# Recognition of a Jeotgalicoccus DUF3219 protein by an antibody Fv

The target was the DUF3219 domain-containing protein from Jeotgalicoccus: MAMDIIVLDDLTLEVKELKRDEGEGTVYIEFDVASEDYHNLSEHLYKEEFLVRLPGSNNEEFNAKIINYSTSLDNLYEEDNVGEYHITLKEEK

The starting Fv, numbered sequentially along each chain, was: VH: EVTLKESGPALVKPTQTLTLTCTFSGFSISTSIPIVGWIRQPPGKALEWLANIWGSISKHYNPSLKNRLTISKDTSKNQVVLTMTNMDPVDTATYYCARIYGLENIVWGQGTMVTVSS VL: DIQMTQSPSSLSASVGDRVTITCLASEDVYNFLAWYQQKPGKAPKLLIYAADNLKSGVPSRFSGSGSGTDYTLTISSLQPEDFATYYCQQLRRYPFTFGGGTKVEIK

Co-folded model of the target and the binder:
């Protein structure tokens, strides 16, 4: 599976899925993170606002906040678990 | 200030395994999730990407070399390690490590020259 | 794999000349493209990130442009210290391939 790179402030993410709705000003992403990286990632994701950089024309960057967030529950019980994260970002004016 | 330093043998015999270490200063790989990679450059030739690691599980290798390369991180030593098996004289190159932390924050080590010769 | 074709492979120019270097990607890289300067015996140095953003501390005579598959590095007025080899690298998709390099020689 091809991975896209997106950037939230200084955090570089390798995402499996990237869907943008420019009309609604939303970006949906999916990515995997190992259980041992969860704490570090969660600390970065608790920020209220991010400068987002996406693949796209005009070297797109904009401020956004997380408006929806969920993870796979199966990852909590397995050693060497991988969490699948689903995040929706909303562009701020 | 973030710096990277490559270390390893300067001379390797054919068929031996090369182990290279990238040591970070001014930055902790245990408290952040950068992309860290290895690039090589044979004398007088172009840069060639070898491998990247992101987090603990996202590892990517140059397809033409993937059976020979292993990348890992050792957070206790603040290091990223590259292993390359079955070395050959054509693998003679300067080997660099690099860190990508956001698109604007790409830092390279100074490089280490590895010569593969009998 | 995304193949990066960089041209020219070498060029020679006089101080003060405008120099352009081109990278063509085999597929869209969405401005996830870096330009590097490398002097002999040294590690590459980032000049331009995200196709058209000048890295802090890099002289303003350097600029990047382009989109999609076509990207250009421009040196508006070549200086003696700009003798170097220049590389592009796409950061859209693994493997993160480099262009073949452009050696710039000052007459």
């Amino acid at each position: 599976m091809a991975m896209d790179i997106i950037v939230l402030d200084d955090l570089t993410l390798e995402v499996k899925e990237l869907k943008r709705d420019e009309g609604e000003g939303t970006v949906y992403i999916e990515f995997d993170v190992a259980s041992e990286d969860y704490h570090n990632l969660s600390e970065h994701l608790y920020k209220e606002e991010f400068l987002v950089r996406l693949p796209g024309s005009n070297n797109e960057e904009f401020n956004a906040k997380i408006i929806n967030y969920s993870t796979s529950l199966d990852n909590l019980y397995e050693e060497d678990n991988v969490g699948e994260y689903h995040i929706t970002l909303k562009e701020e004016k | 200030e973030v710096t990277l330093k490559e270390s390893g043998p300067a001379l390797v015999k054919p068929t031996q395994t090369l182990t290279l270490t990238c040591t970070f200063s001014g930055f902790s790989i245990s408290t952040s999730i950068p992309i860290v990679g290895w690039i090589r450059q044979p004398p007088g030739k172009a840069l060639e990407w070898l491998a990247n690691i992101w987090g603990s599980i996202s590892k990517h290798y140059n397809p033409s070399l993937k059976n020979r390369l292993t990348i890992s991180k050792d957070t206790s030593k603040n290091q990223v390690v590259l292993t390359m098996t079955n070395m050959d004289p054509v693998d003679t190159a300067t080997y660099y490590c690099a860190r990508i932390y956001g698109l604007e924050n790409i830092v390279w080590g100074q490089g280490t020259m590895v010569t593969v010769s009998s | 794999d995304i193949q990066m074709t960089q041209s020219p492979s070498s060029l020679s120019a006089s101080v003060g000349d405008r120099v352009t270097i081109t990278c063509l990607a085999s597929e869209d890289v969405y401005n996830f493209l870096a330009w590097y300067q490398q002097k002999p015996g040294k590690a590459p140095k980032l000049l331009i990130y995200a196709a058209d953003n000048l890295k802090s501390g890099v002289p303003s005579r350097f600029s990047g442009s382009g989109s999609g598959t076509d990207y250009t590095l421009t040196i508006s007025s070549l200086q003696p210290e700009d003798f170097a080899t220049y590389y592009c690298q796409q950061l859209r998709r693994y493997p993160f391939t480099f262009g073949g390099g452009t050696k710039v020689e000052i007459k």

All structures and binding effects described here were computed by a prediction model, not measured in a laboratory.

## Light CDR1 and the heavy-chain loops

The first variant carried light F32->L, replacing a ring that lay against target I5, L54 and P55. Predicted binding was essentially unchanged, so the starting design remained the reference, the best design so far and the basis for the next variant. Of those partners, leucine kept only P55. Shifts elsewhere, including a salt bridge from heavy E104 to target R53, may have offset the lost packing.

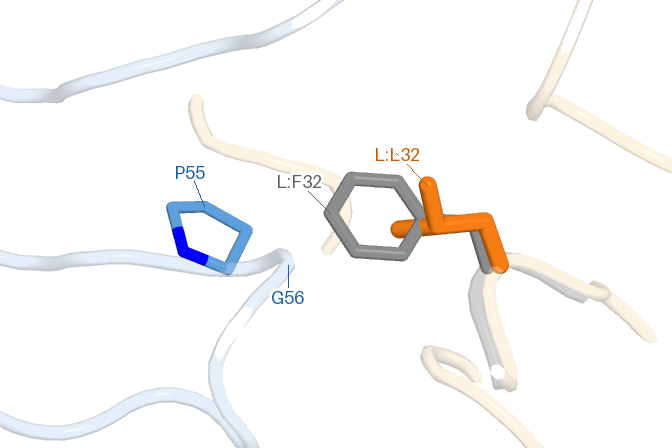
Light F32->L near target P55 and G56, with the old binder laid onto the new pose, the old side chain gray, the new one orange and target residues blue. Throughout, dashed lines are the polar contacts of just the one model drawn; the text goes by what most predictions agree on, which may be fewer bonds.

Heavy S56->K changed a CDR2 serine that hydrogen-bonded to target E36 and D37. The substitution was predicted to be tolerated, and the reference stayed. Lysine formed a salt bridge with E36 while its backbone still bonded to D37, apparently an even trade on this acidic helix.

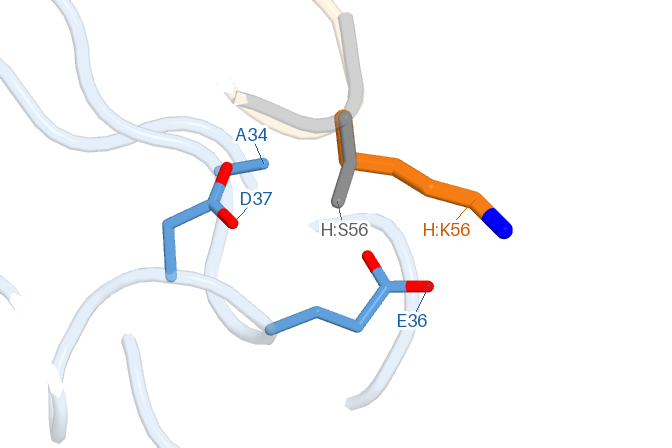
Heavy S56->K beside target A34, E36 and D37.

In CDR3, heavy Y101->N removed a ring that rested on target D10 and hydrogen-bonded to target H44. Predicted affinity held about level, and tyrosine was retained. Asparagine only grazed target D10 and T12, suggesting that the ring contributed little net benefit in this setting.

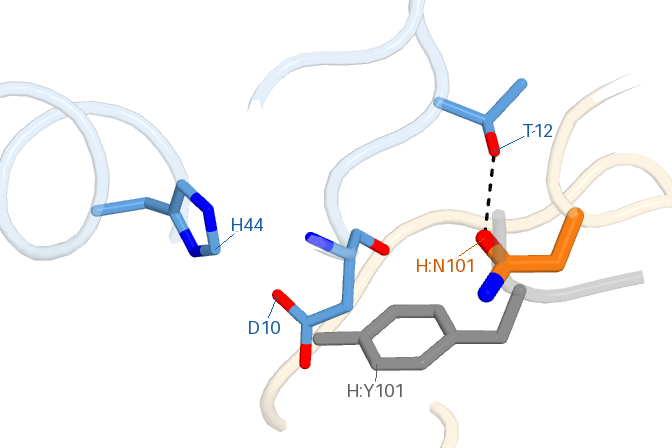
Heavy Y101->N with target D10, T12 and H44.

Light F32->W enlarged the aromatic side chain facing target I5, L54 and P55. The modelled interaction got stronger, and this variant became the reference. Tryptophan preserved that packing and added a hydrogen bond to the L54 backbone, while heavy I35 reached target I5 and heavy E104 paired with target R53. The indole probably suited this patch by combining a broad nonpolar face with a donor that phenylalanine and leucine lack.

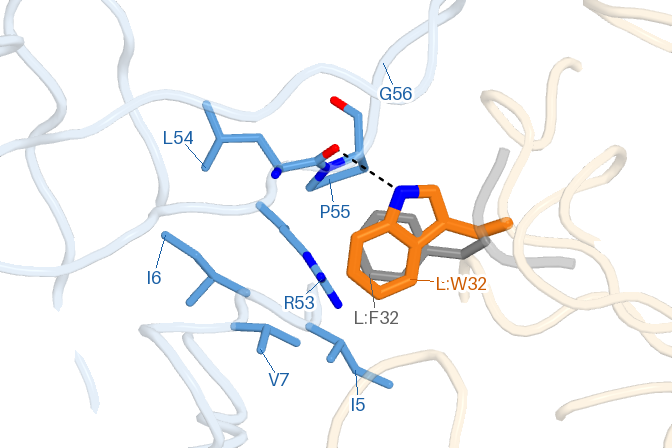
Light F32->W among target I5, V7, R53, L54 and P55.

## Heavy CDR3 beside target D10 and T12

Heavy G102->Y put a large side chain on a residue whose backbone hydrogen-bonded to target T12. Predicted affinity fell, and glycine stayed. Tyrosine lay against target V7 and D10, and the backbone bond to T12 passed to heavy Y101. Heavy S30, W54 and I57 lost contacts with target N40, T12 and V33, respectively, so accommodating the ring may have unsettled the other heavy-chain loops.

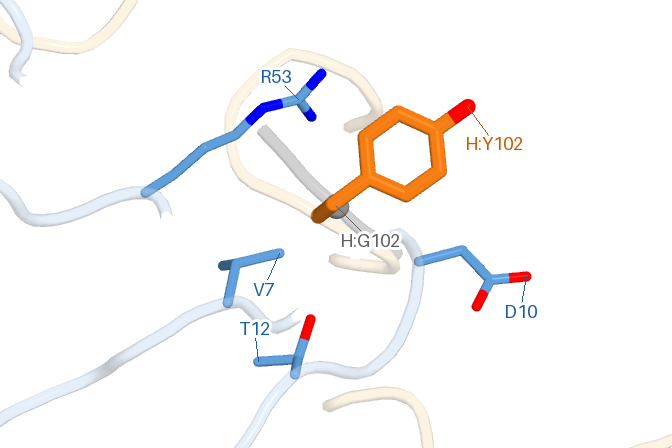
Heavy G102->Y near target V7, D10, T12 and R53.

The next variant combined heavy G102->H, at the glycine bonded to target T12, with light Y30->W, at a tyrosine touching target G56. The pair was inferior by the score and was set aside. Histidine leaned on target D10, and heavy Y101 again took over the T12 bond. Light W30 met target P55 and made a main-chain hydrogen bond with G56. Crowding at heavy 102 would fit both glycine replacements, although this variant did not separate the effects of its substitutions.

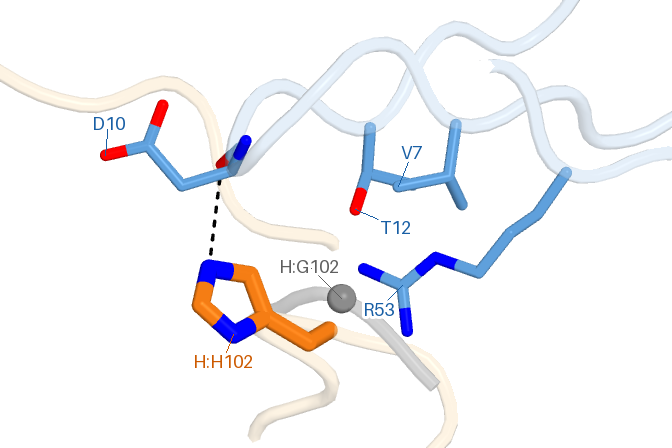
Heavy G102->H near target V7, D10, T12 and R53.

Heavy Y101->R placed a positive charge where tyrosine rested against target D10. The modelled interaction was about as strong as before, leaving the reference in place. Arginine kept the packing and formed a salt bridge with D10, while heavy I35 lost touch with target I5. The cost of desolvating and ordering a flexible charged side chain may have cancelled the benefit of the ion pair.

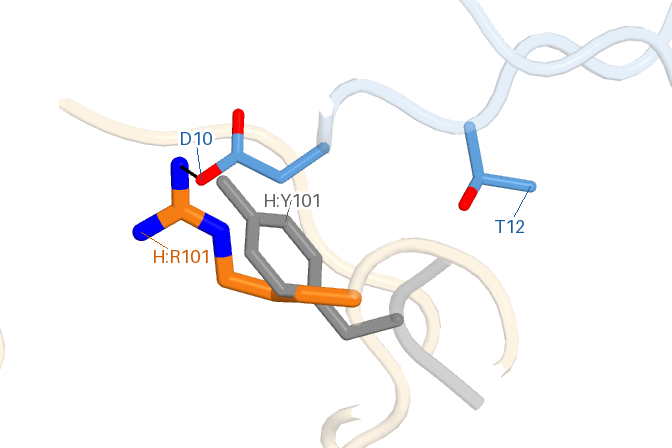
Heavy Y101->R beside target D10 and T12.

## Heavy CDR1 and CDR2 along the target helix and strands

Heavy I33->R exchanged a CDR1 isoleucine that nestled against L41 of the target helix. Predicted binding was greatly reduced, and the variant was dropped. The complex could not be modelled with confidence, so the arginine's contacts were unknown. A long, charged side chain was plausibly a poor partner for a leucine surface.

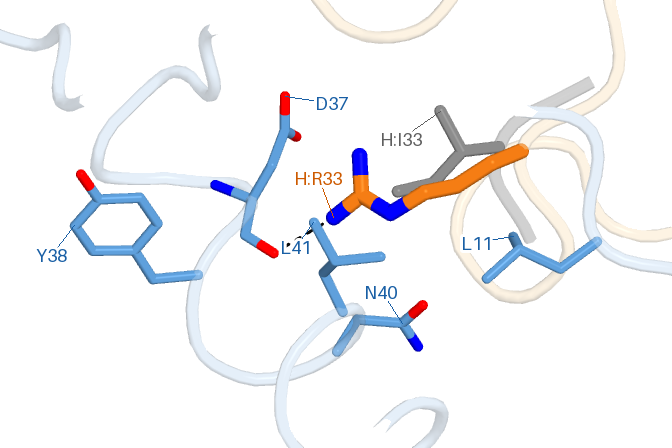
Heavy I33->R with target L11, D37, N40 and L41.

Heavy W54->E altered a CDR2 tryptophan that covered target T12, L13 and E14 and hydrogen-bonded to the T12 backbone. The substitution was predicted to be severely damaging and was not kept. No reliable binding arrangement emerged. Glutamate would have removed nonpolar surface and brought a negative charge near target E14, either of which could have contributed.

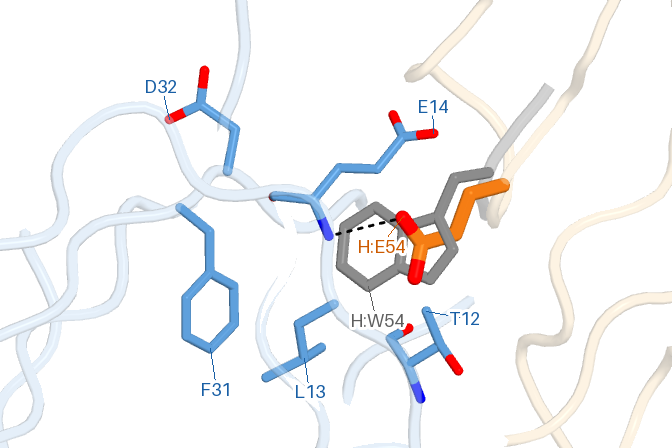
Heavy W54->E beside target T12, L13, E14 and F31.

With heavy H60->V, a histidine that hydrogen-bonded to target E14 gave way to a small branched residue. Predicted affinity fell steeply, and histidine remained. The placement of the Fv was too uncertain to assign contacts, but valine's inability to hydrogen-bond through its side chain offered a likely explanation.

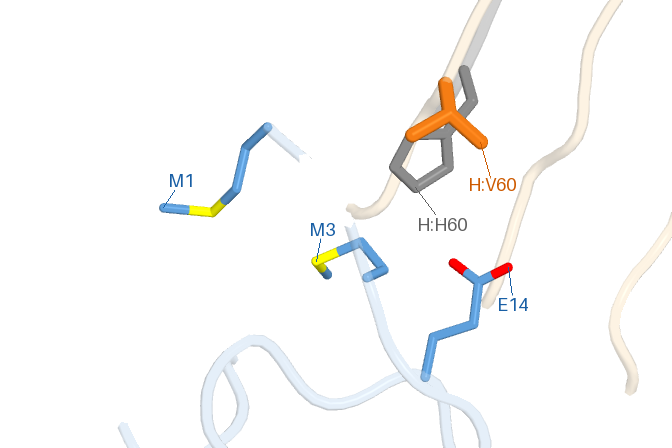
Heavy H60->V near target M1, M3 and E14.

Heavy G55->R and heavy H60->N were made together, at a glycine that only brushed target D37 and the histidine bonded to target E14. This variant was far inferior by the score, and neither substitution was retained. It yielded no trustworthy model of the complex. Arginine might have crowded the CDR2 turn and asparagine might have fallen short of E14, but the pair alone could not distinguish these possibilities.

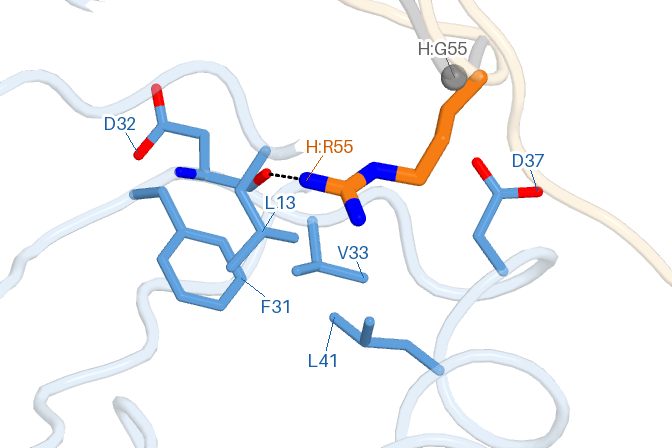
Heavy G55->R among target F31, D32, V33 and D37.

Heavy S58->Y replaced a serine that also hydrogen-bonded to target E14. Predicted binding was improved, and the new reference carried heavy Y58 together with light W32. Tyrosine spread across target M3, E14 and D32, hydrogen-bonding to both the backbone and the side chain of D32. Its advantage probably came from reach: the ring covered surface beyond the range of serine while still presenting a hydroxyl.

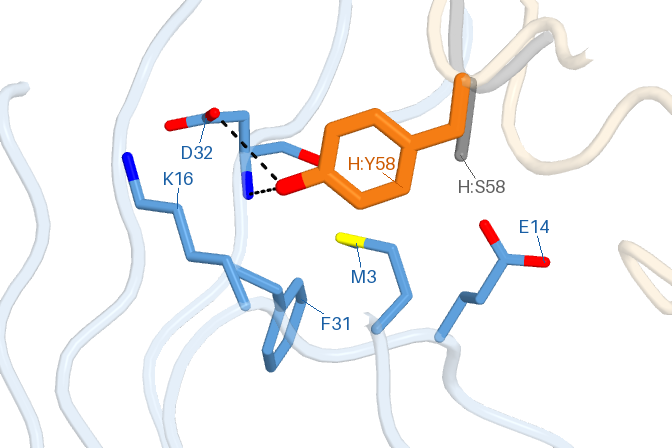
Heavy S58->Y with target M3, E14, K16 and D32.

## Contacts along target D10 to E14

Heavy Y101->F removed the hydroxyl from a tyrosine that, in this reference, lay against target D10 and L11 and hydrogen-bonded to the D10 backbone. The modelled interaction got weaker, and the reference stood. Phenylalanine kept only the D10 packing, and heavy Y58 lost its bond to the side chain of target D32. Since asparagine and arginine had been tolerated, the site may have preferred a polar group to a bare ring, though those variants had different backgrounds.

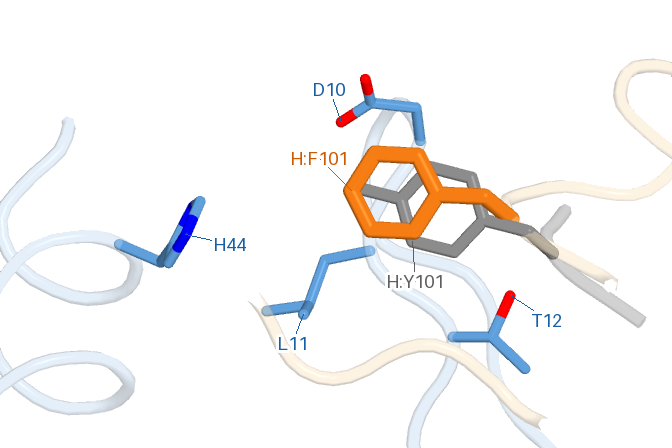
Heavy Y101->F near target D10, L11, T12 and H44.

Heavy H60->N was then examined alone, again replacing the histidine bonded to target E14. Predicted binding was sharply reduced, and the variant was discarded. Asparagine scarcely reached E14, and the bond from heavy Y58 to the target D32 side chain disappeared. Taken with the valine result, this suggested that the site needed a donor with histidine's length and geometry, and that polarity alone was insufficient.

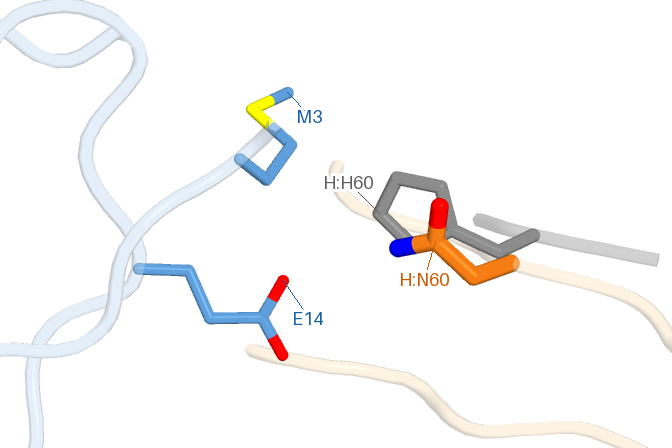
Heavy H60->N beside target M3 and E14.

In light CDR3, Y94->I was paired with F96->D. The tyrosine had packed against and hydrogen-bonded to target E14, whereas the phenylalanine made only glancing contact with target I5. Together they were predicted to be highly damaging, and neither was carried forward. Isoleucine touched I5 and E14 and formed a main-chain bond with target M3, but aspartate found no stable target partner. Losing the hydrogen bond to E14, placing a charge near nonpolar I5, or both may have outweighed gains elsewhere, such as a salt bridge from light R93 to target D4.

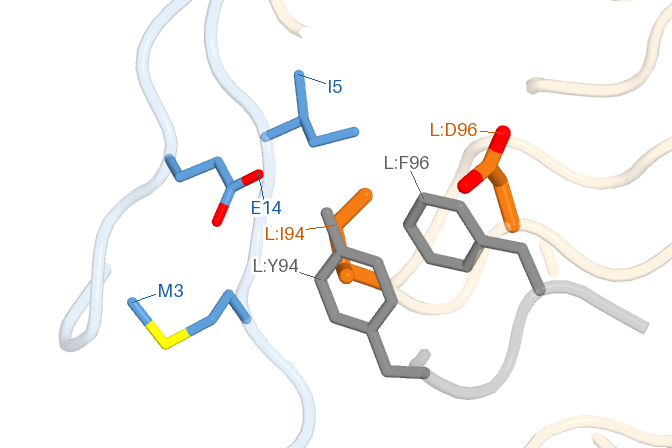
Light Y94->I and F96->D with target M3, I5 and E14.

Heavy W54->L was combined with heavy Y101->K. The tryptophan had contacted target L13, E14 and F31 and bonded to the target T12 backbone, while the tyrosine had touched target D10 and L11 and bonded to the D10 backbone. Predicted affinity rose, and both substitutions entered the reference. Leucine settled against T12 and E14, lysine formed a salt bridge with D10, and heavy H60 added packing against E14. Some contacts lapsed, including the bond from heavy G102 to T12. A smaller nonpolar residue may have let the loops reseat while lysine supplied a complementary charge, but neither substitution was tested alone, and arginine's similar salt bridge had brought no predicted gain.

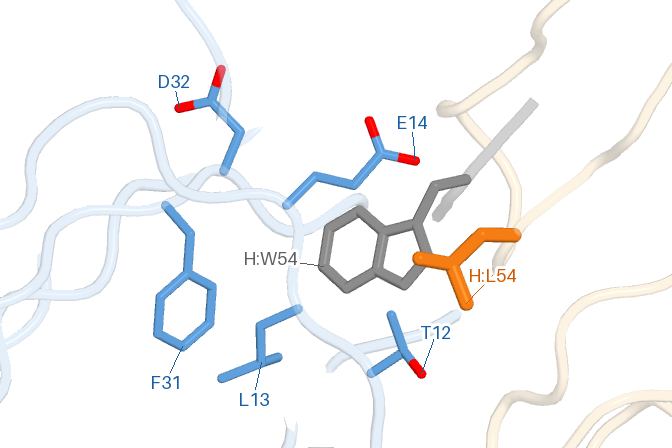
Heavy W54->L beside target T12, L13, E14 and F31.

## The assembled interface

The best design overall carried light F32->W with heavy W54->L, S58->Y and Y101->K. It was far superior to the starting Fv by the score, although its interface was predicted with only moderate confidence.

Its sequence was: VH: EVTLKESGPALVKPTQTLTLTCTFSGFSISTSIPIVGWIRQPPGKALEWLANILGSIYKHYNPSLKNRLTISKDTSKNQVVLTMTNMDPVDTATYYCARIKGLENIVWGQGTMVTVSS VL: DIQMTQSPSSLSASVGDRVTITCLASEDVYNWLAWYQQKPGKAPKLLIYAADNLKSGVPSRFSGSGSGTDYTLTISSLQPEDFATYYCQQLRRYPFTFGGGTKVEIK

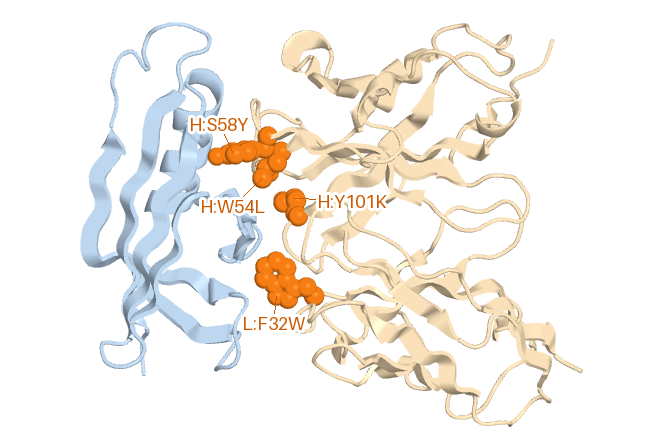
The whole final complex, with the target pale blue, the binder pale orange and side chains that differ from the start shown as orange spheres.

The predictions favored a binder that surrounded target E14 with hydrogen-bond donors and packing surface: histidine at heavy 60, tyrosine at light 94 and a tyrosine at heavy 58 that extended to target D32. They also favored tryptophan at light 32 against the patch around target I5, a nonpolar residue at heavy 33 against target L41, and leucine or tryptophan at heavy 54. Heavy 101, facing target D10, accepted polar or positive side chains, with lysine accompanying heavy L54 in the best combination. Heavy 56 accepted serine or lysine beside the acidic helix, and heavy 102 was best left as glycine.

The substitutions to avoid, by the same predictions, were arginine at heavy 33, glutamate at heavy 54, valine or asparagine at heavy 60, phenylalanine at heavy 101, bulky rings at heavy 102, and the joint replacement of light Y94 and F96 by isoleucine and aspartate. Added bulk was favored where it extended an existing contact and could still hydrogen-bond, as at light 32 and heavy 58.